Researcher: The target is regulatory protein RecX from Veillonellaceae: MKRASLSPEDQVRSIHFKYEIPEDRVQAALDRGFRFGDVDQAALLSCLSEASMEDILAMRKDDPWGVIKKKLGLTAAVYEKTYLLHRAERLERFYGISAQRALTLLEEGYSNHWIRLAYLLEQHTGVKTEDIVHSRKKSEKWKPWAERVLHVSPEDFTAWIAETRNPSLAKKQ

The starting nanobody, numbered sequentially like the target, is: QLQLVESGGGLVQAGGSMRLSCAASRNIFTYIMGWHRQAPGKQRELVAKILLEITEYADSVKGRFTISRDNTKNTVYLQMNSLKVEDTAVYYCAAFNFFTKEKYWGQGTQVTVSS

Predicted starting complex, target first:
């Protein structure tokens, strides 16, 4: 949960990181006087609907969020599903697991981090992500579990994790 | 860029059935997929849309038309039953990408319902 106590620079970075909206568009919204909480919410809803962040902020001038969500077609069920789909799409783009596989695991309650690490292990061991997430208990730390079950050394796992922290995003023509 | 190609249109008698297909050039799992139609002299209107398992229909086609998709074939379908002369239009497949906000359209397929 974000609080208004973030520095302006951190507010822009936070929204950019979460929703992939260019920093200059986030900055422009804050410069126009929209509150961080409203920009953050509008950015989220723009990821879940056909509307842009700017269009949603324009609605915010006159409407409470409940009315805006209704206008966007975001019933509780649609909101939940589109939010999980947004998370699944990001997992695919940043780490390569198909959005369909990721969405299924997200619906089962696994976190992005859990899915990311399980998929990383699949890429190196050939054991399916689904089998990995279903077999590791929450009480087990990843490295000891992977060493015991998959025979992955902690050193290899550490190196693989480090490689994924600097993903190269391919440019499109 | 996502390319959409419709097929399955043609001539059908009132009361008949027809199935339209829309083949996408890439995976459509994360897209809102839809069918729109444009009758002569009218504005293009939404007929049906689908996101995952969630569907929405125009009131004029509810109960007669069914949208579905096969993500393994990257294909969206519109099953049209109990066709009426009023359903005569060019039908367009559409896709919307939540993340890029890009909207893609097919070239359209003619559906003609004769009395």
């Amino acid at each position: 949960m974000k609080r208004a106590s973030l520095s302006p620079e951190d507010q822009v970075r936070s929204i950019h990181f979460k929703y992939e909206i260019p920093e200059d568009r986030v900055q422009a919204a804050l410069d126009r006087g929209f509150r961080f909480g409203d920009v953050d919410q509008a950015a989220l809803l723009s990821c879940l609907s056909e509307a842009s962040m700017e269009d949603i902020l324009a609605m915010r001038k006159d409407d409470p969020w409940g009315v805006i969500k209704k206008k966007l077609g975001l019933t509780a069920a649609v909101y939940e599903k589109t939010y999980l789909l947004h998370r699944a799409e990001r997992l695919e783009r940043f780490y390569g697991i198909s959005a369909q596989r990721a969405l299924t695991l997200l619906e089962e309650g696994y976190s992005n981090h859990w899915i990311r690490l399980a998929y990383l292990l699949e890429q190196h061991t050939g054991v399916k992500t689904e089998d990995i997430v279903h077999s590791r208990k929450k009480s087990e730390k990843w490295k000891p579990w992977a060493e015991r079950v998959l025979h992955v050394s902690p050193e290899d796992f550490t190196a693989w994790i480090a490689e994924t922290r600097n993903p190269s995003l391919a440019k499109k023509q | 860029q996502l390319q959409l190609v419709e097929s399955g249109g043609g001539l059908v008698q009132a009361g008949g059935s027809m199935r339209l297909s829309c083949a996408a050039s890439r995976n459509i799992f994360t897209y809102i997929m839809g069918w729109h139609r444009q009758a002569p002299g009218k504005q293009r209107e939404l007929v049906a849309k689908i996101l995952l398992e969630i569907t929405e229909y125009a009131d004029s086609v509810k109960g007669r038309f069914t949208i579905s998709r096969d993500n393994t074939k990257n294909t969206v379908y519109l099953q049209m039953n109990s066709l009426k002369v009023e359903d005569t239009a060019v039908y367009y497949c559409a896709a919307f990408n939540f993340f890029t906000k890009e909207k893609y359209w097919g070239q359209g397929t003619q559906v003609t319902v004769s009395s």

Modeller: All structures and binding effects here are predicted, not measured, and may be mistaken.

Researcher: The first candidate combines T30S, L52D and F96L. Binder T30 touches target L85 and hydrogen-bonds to E89, while L52 meets target L103 and F96 target E50. What happens?

Modeller: Predicted affinity falls sharply, and the nanobody cannot be placed reliably. A charge beside the target's hydrophobic L103 may be costly, but the swaps cannot be separated.

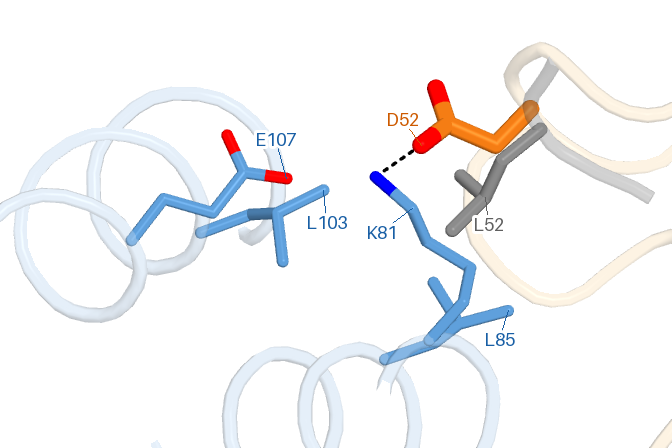
L52D near target K81, L85, L103 and E107, with the old side chain gray, the new one orange and target residues blue. In every panel, a dashed line is a polar contact in that particular model; some don't hold up in repeat predictions, and the text doesn't count them.

Researcher: What about F29S, T30K and F96H? Besides T30 and F96, this replaces CDR1's F29, which rests against target L85, A99, Q100 and L103.

Modeller: The calculation disfavors it. There is no trustworthy pose to interpret, though serine would probably leave that largely hydrophobic patch uncovered.

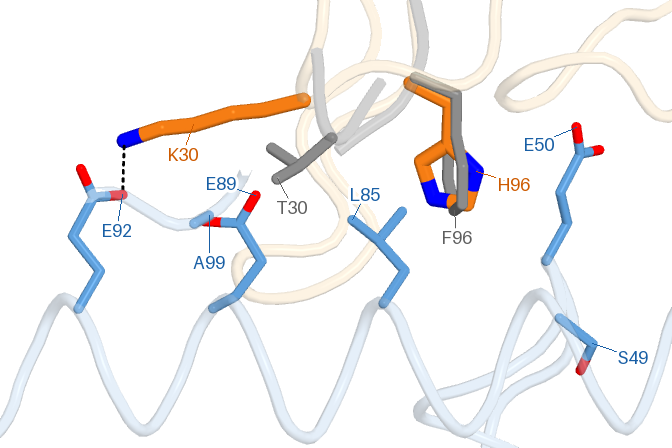
F96H and T30K, with target residues including E50, L85 and E89.

Researcher: And I54F alone? In CDR2, I54 lies against V78 and K81 on a target helix.

Modeller: Predicted affinity rises greatly, making this the baseline. F54 keeps both contacts and also reaches target A77. The broader ring probably covers more of the helix's nonpolar surface, including the lysine's hydrocarbon stem.

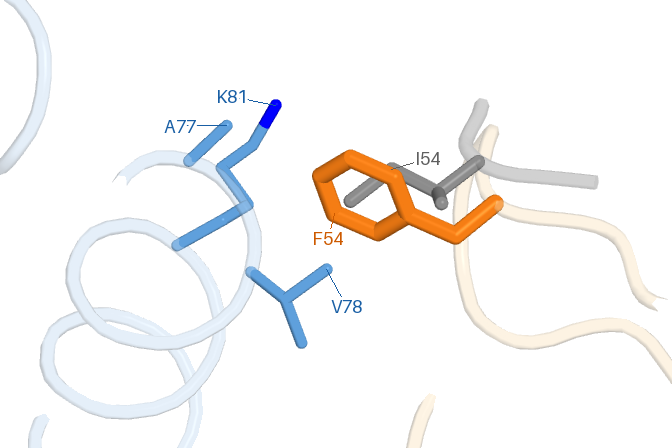
I54F beside target A77, V78 and K81.

Researcher: Next come F29V, F96R and K101N. F29 covers its patch, F96 touches target E50, and CDR3's K101 hydrogen-bonds to the target backbone at S46, S49 and A51.

Modeller: Predicted affinity is about level, so the baseline stays. V29 retains only target A99 and Q100, N101 has no lasting contact, and R96 forms a salt bridge with target E50. Binder I32 and K49 lose E50, and L52 loses target L103. The new bridge may offset these losses.

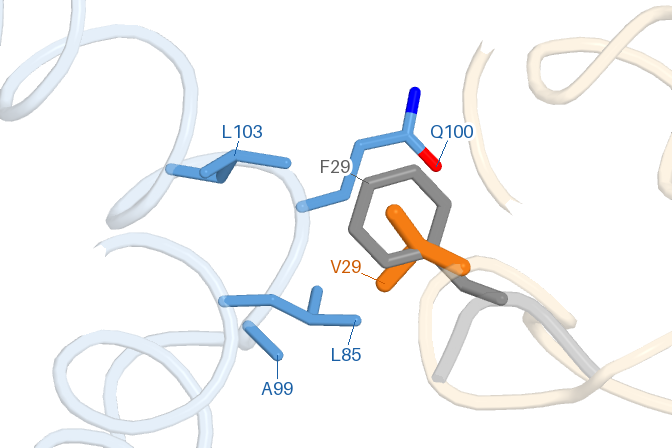
F29V beside target L85, A99, Q100 and L103.

Researcher: How do K49Y, E53Y and F99W fare? Binder K49 and E53 form salt bridges with target E50 and K81 respectively, and F99 contacts target H86 and E89.

Modeller: They are expected to reduce affinity severely, and no dependable pose emerges. Removing the charge pairs or crowding the interface with large rings could be responsible.

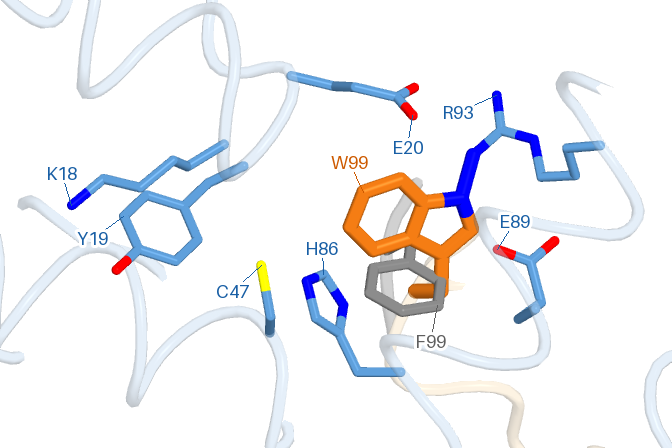
F99W amid target residues including E20, H86, E89 and R93.

Researcher: Take L52Q, F96Y and F98W. In the baseline, L52 touches target K81, L85 and L103, F96 meets target E50, and CDR3's F98 sits against target L48, S49 and L85.

Modeller: The modelled interface deteriorates badly. Q52 loses target L103, Y96 keeps target E50, and W98 trades target L85 for C47 and T82. Poorer coverage of those leucines is a plausible cause.

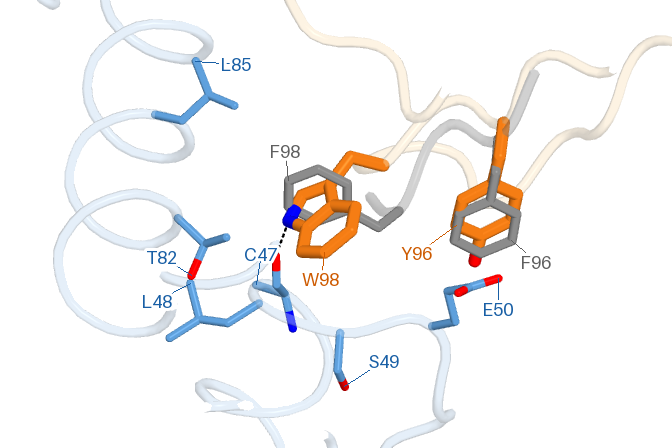
F98W and F96Y, with target C47 through E50, T82 and L85.

Researcher: Suppose those same CDR3 rings, beside target L48 through E50, instead undergo F96V and F98R.

Modeller: That pair is computed to be favorable and joins I54F in the baseline. V96 still touches target E50. R98 contacts target S49, hydrogen-bonds to the C47 backbone and forms a salt bridge with E89. Binder E53 and K101 add contacts, while L52 loses target L103 and F99 loses target H86. Arginine's reach and charge seem suited to this polar site, although neither swap is isolated.

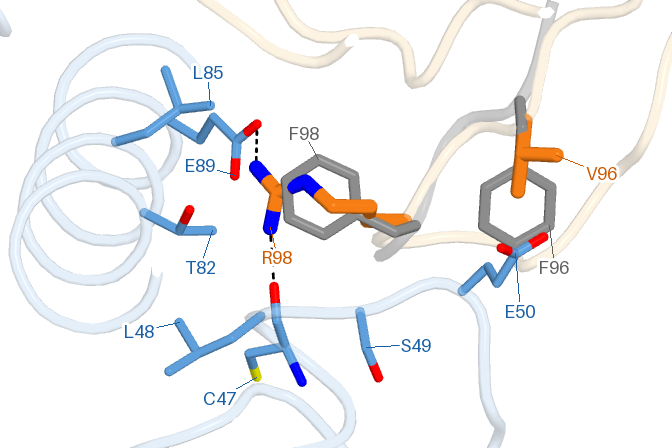
F98R and F96V, with target residues including C47, S49, E50 and E89.

Researcher: What of E56K, V96F and F99R? Binder E56 only grazes target G73, V96 touches target E50, and F99 now lies against target E20 and R93.

Modeller: They are expected to enhance affinity, and all enter the baseline. K56 has no consistent partner, and the restored F96 meets target E50. R99 pairs with target E20 while lying against the like-charged R93. Binder L51 gains target L85, and K101 loses some contact with target A51. The new salt bridge may help, as might a more positive binder facing several glutamates.

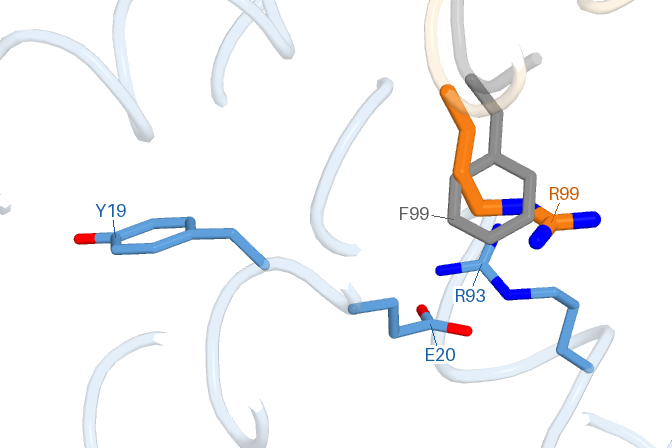
F99R beside target Y19, E20 and R93.

Researcher: Consider F29R, F54Y and R98Q. F29 covers the patch around target L85, F54 meets target V78 and K81, and R98 links target C47 and E89.

Modeller: The calculation strongly disfavors this candidate. R29 gains a salt bridge to target E107 but gives up L85 and A99. Y54 keeps the same neighbours, while Q98 retains only target S49. Binder T30 replaces L52 against target L85, and E53 loses some contact with target K81. The losses probably outweigh the new bridge.

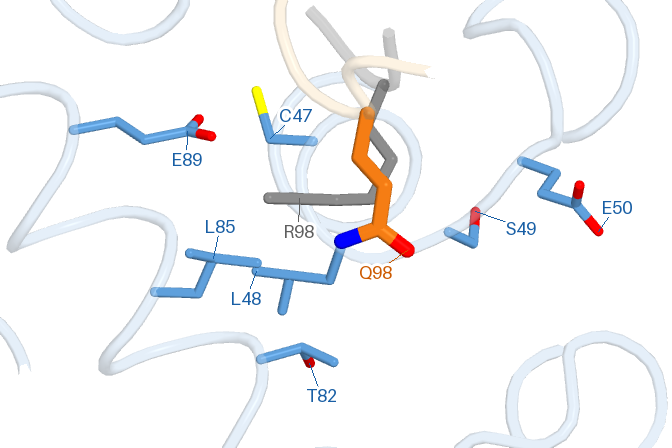
R98Q, with target residues including C47, S49 and E89.

Researcher: And F29V, I32L and R98E? F29 and R98 start from those same contacts, and CDR1's I32 touches target E50.

Modeller: Predicted affinity falls steeply, with no reliable placement of the nanobody. Repulsion between E98 and target E89 is a reasonable suspicion, but the CDR1 swaps may contribute.

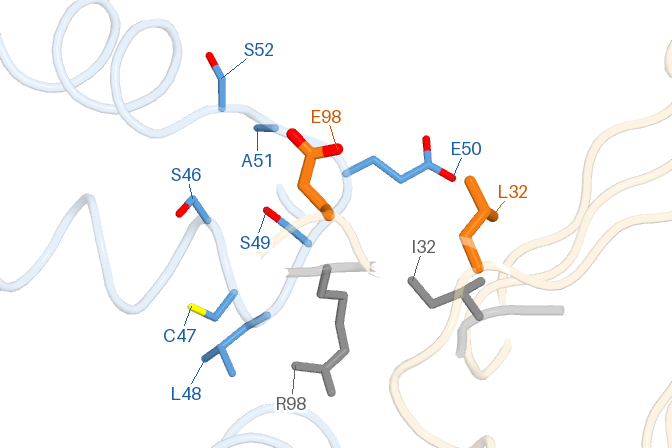
R98E and I32L beside the target stretch from S46 to S52.

Researcher: What does E53D do alone? Binder E53 leans on target K81 and forms a salt bridge with it.

Modeller: It is computed to be roughly neutral, and the baseline is kept. The shorter D53 scarcely reaches K81, suggesting that this bridge contributes little.

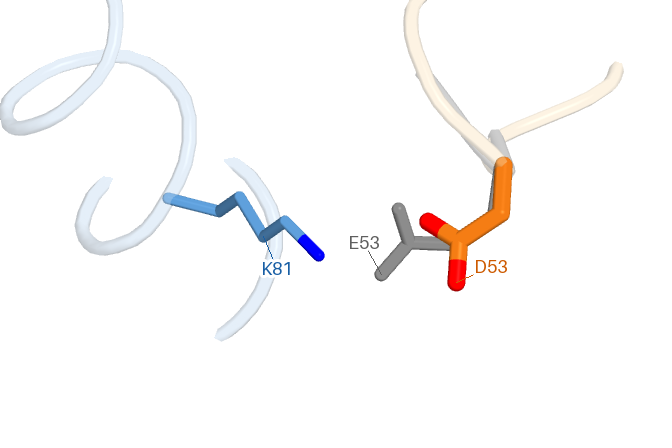
E53D beside target K81.

Researcher: Then K56T with F96L? K56 has no regular target partner, and F96 rests on target E50.

Modeller: Predicted affinity hardly moves, so neither is adopted. T56 stays free and L96 keeps the E50 contact. Binder K49 and K101 gain contact around E50, while R99 loses its bridge to target E20. Position 96 apparently need not be aromatic.

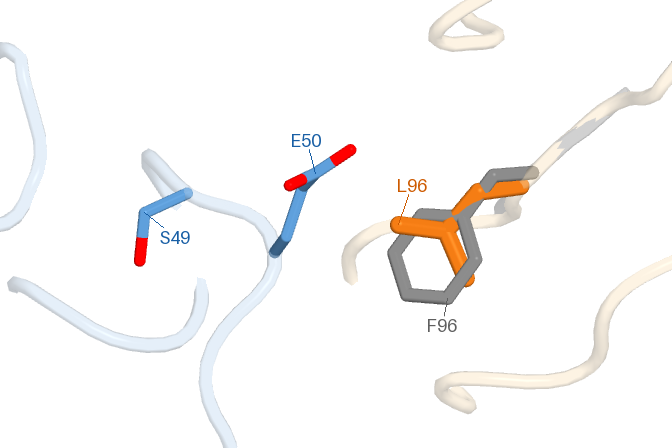
F96L beside target S49 and E50.

Researcher: How about R98L by itself? R98 touches target L48 and S49, alongside its bonds to C47 and E89.

Modeller: The calculation is essentially indifferent, and R98 stays. L98 touches only target S49, but binder R99 switches its salt bridge from target E20 to E89. The neighbouring arginine may be compensating.

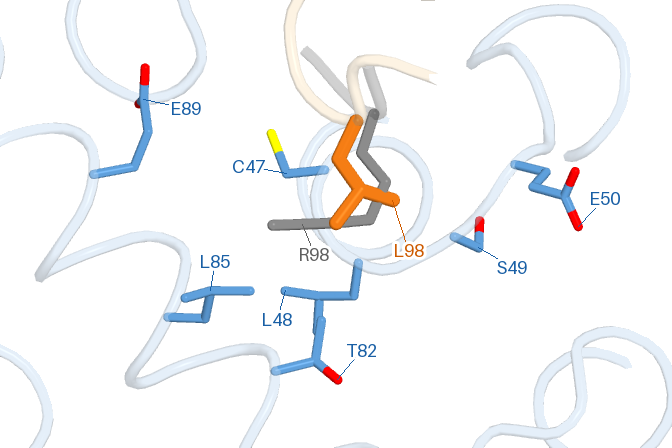
R98L, with target residues including C47, S49 and E89.

Researcher: What follows from K56T with CDR3's K103R? Neither lysine holds a persistent target contact.

Modeller: Expected affinity is much the same, leaving the baseline in place. T56 remains unengaged, R103 forms a salt bridge with target E50, and R99 loses its bridge to target E20. One charge pair may simply replace another.

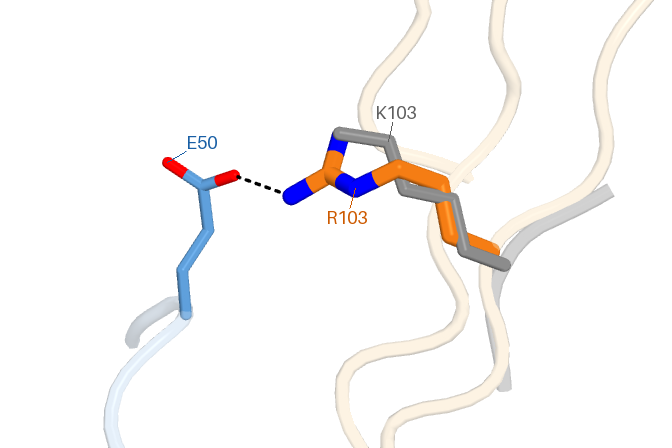
K103R beside target E50.

Researcher: Now L51H, L52H and F96H. Both CDR2 leucines touch target L85, L52 also meets target K81, and F96 lies on target E50.

Modeller: These are computed to be highly unfavorable. H51 hydrogen-bonds to target T82, H52 keeps target K81 and H96 keeps target E50, but both CDR2 contacts with L85 vanish. Binder R98 gains target T82, and E53 loses some contact with K81. Polar histidines probably cover L85 poorly compared with leucines.

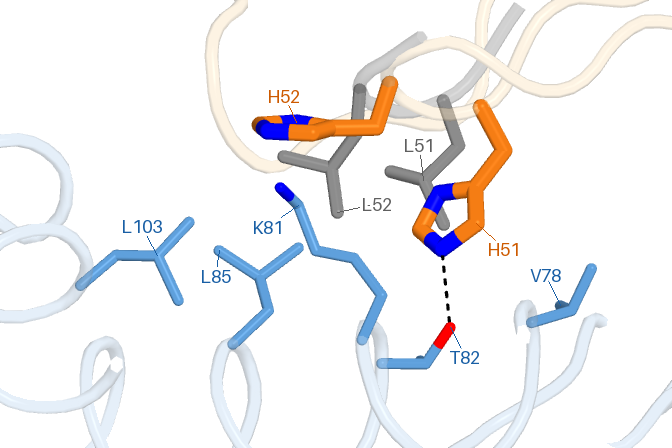
L52H and L51H, with target V78, K81, T82, L85 and L103.

Researcher: And T30G, R98L and R99F? T30 touches target E89, R98 links target C47 and E89, and R99 meets target E20 and R93.

Modeller: The modelled interface deteriorates. G30 only brushes target L85 and E89, L98 contacts target L48, S49 and T82, and F99 contacts target H86, E89, R90 and R93. Binder L51 and L52 lose target L85, and E53 loses some contact with target K81. Since R98L alone is neutral, removing both arginines may be the problem, though glycine could also loosen CDR1.

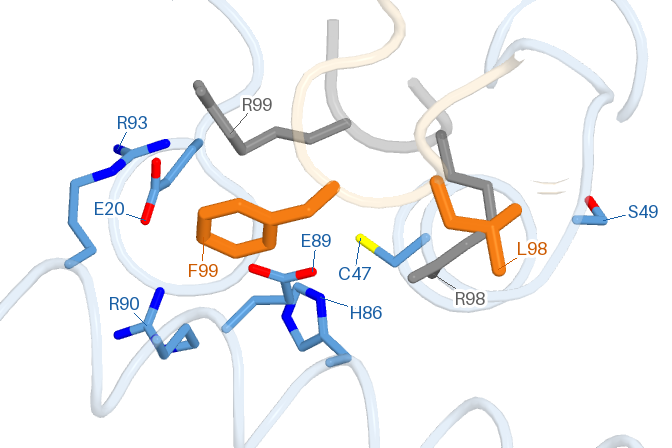
R98L and R99F, with target residues including E20, S49, E89 and R93.

Researcher: Which design comes out best overall?

Modeller: The baseline carrying I54F, E56K, F98R and F99R, whose modelled interface is confident and whose predicted affinity is far above the start: QLQLVESGGGLVQAGGSMRLSCAASRNIFTYIMGWHRQAPGKQRELVAKILLEFTKYADSVKGRFTISRDNTKNTVYLQMNSLKVEDTAVYYCAAFNRRTKEKYWGQGTQVTVSS

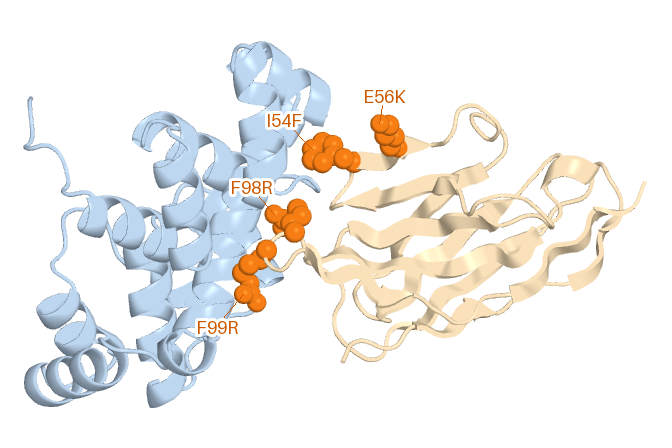
The whole final complex, with the target pale blue, the binder pale orange and side chains differing from the start as orange spheres.

Researcher: So what does this target want from a binder?

Modeller: The predictions favor hydrophobic coverage of its helices. Phenylalanine at binder position 54, over target V78 and K81, is the only gain traced to a single swap. Binder F29, L51 and L52 cover the area around target L85. Candidates putting polar or charged residues there are all disfavored, though each carries other swaps too.

Near target E20 and E89, the calculation favors arginines at binder 98 and 99. It tolerates leucine at 98 while R99 remains, but disfavors the candidates with glutamine or glutamate at 98. Binder I32, K49 and F96 surround target E50, with a smaller hydrophobic residue acceptable at 96. Binder K101 bonds to the target backbone and E53 pairs with target K81, yet neither appears indispensable. The predictions argue against stripping both arginines or exchanging hydrophobic contact at target L85 for polar side chains, even when a new hydrogen bond or salt bridge appears.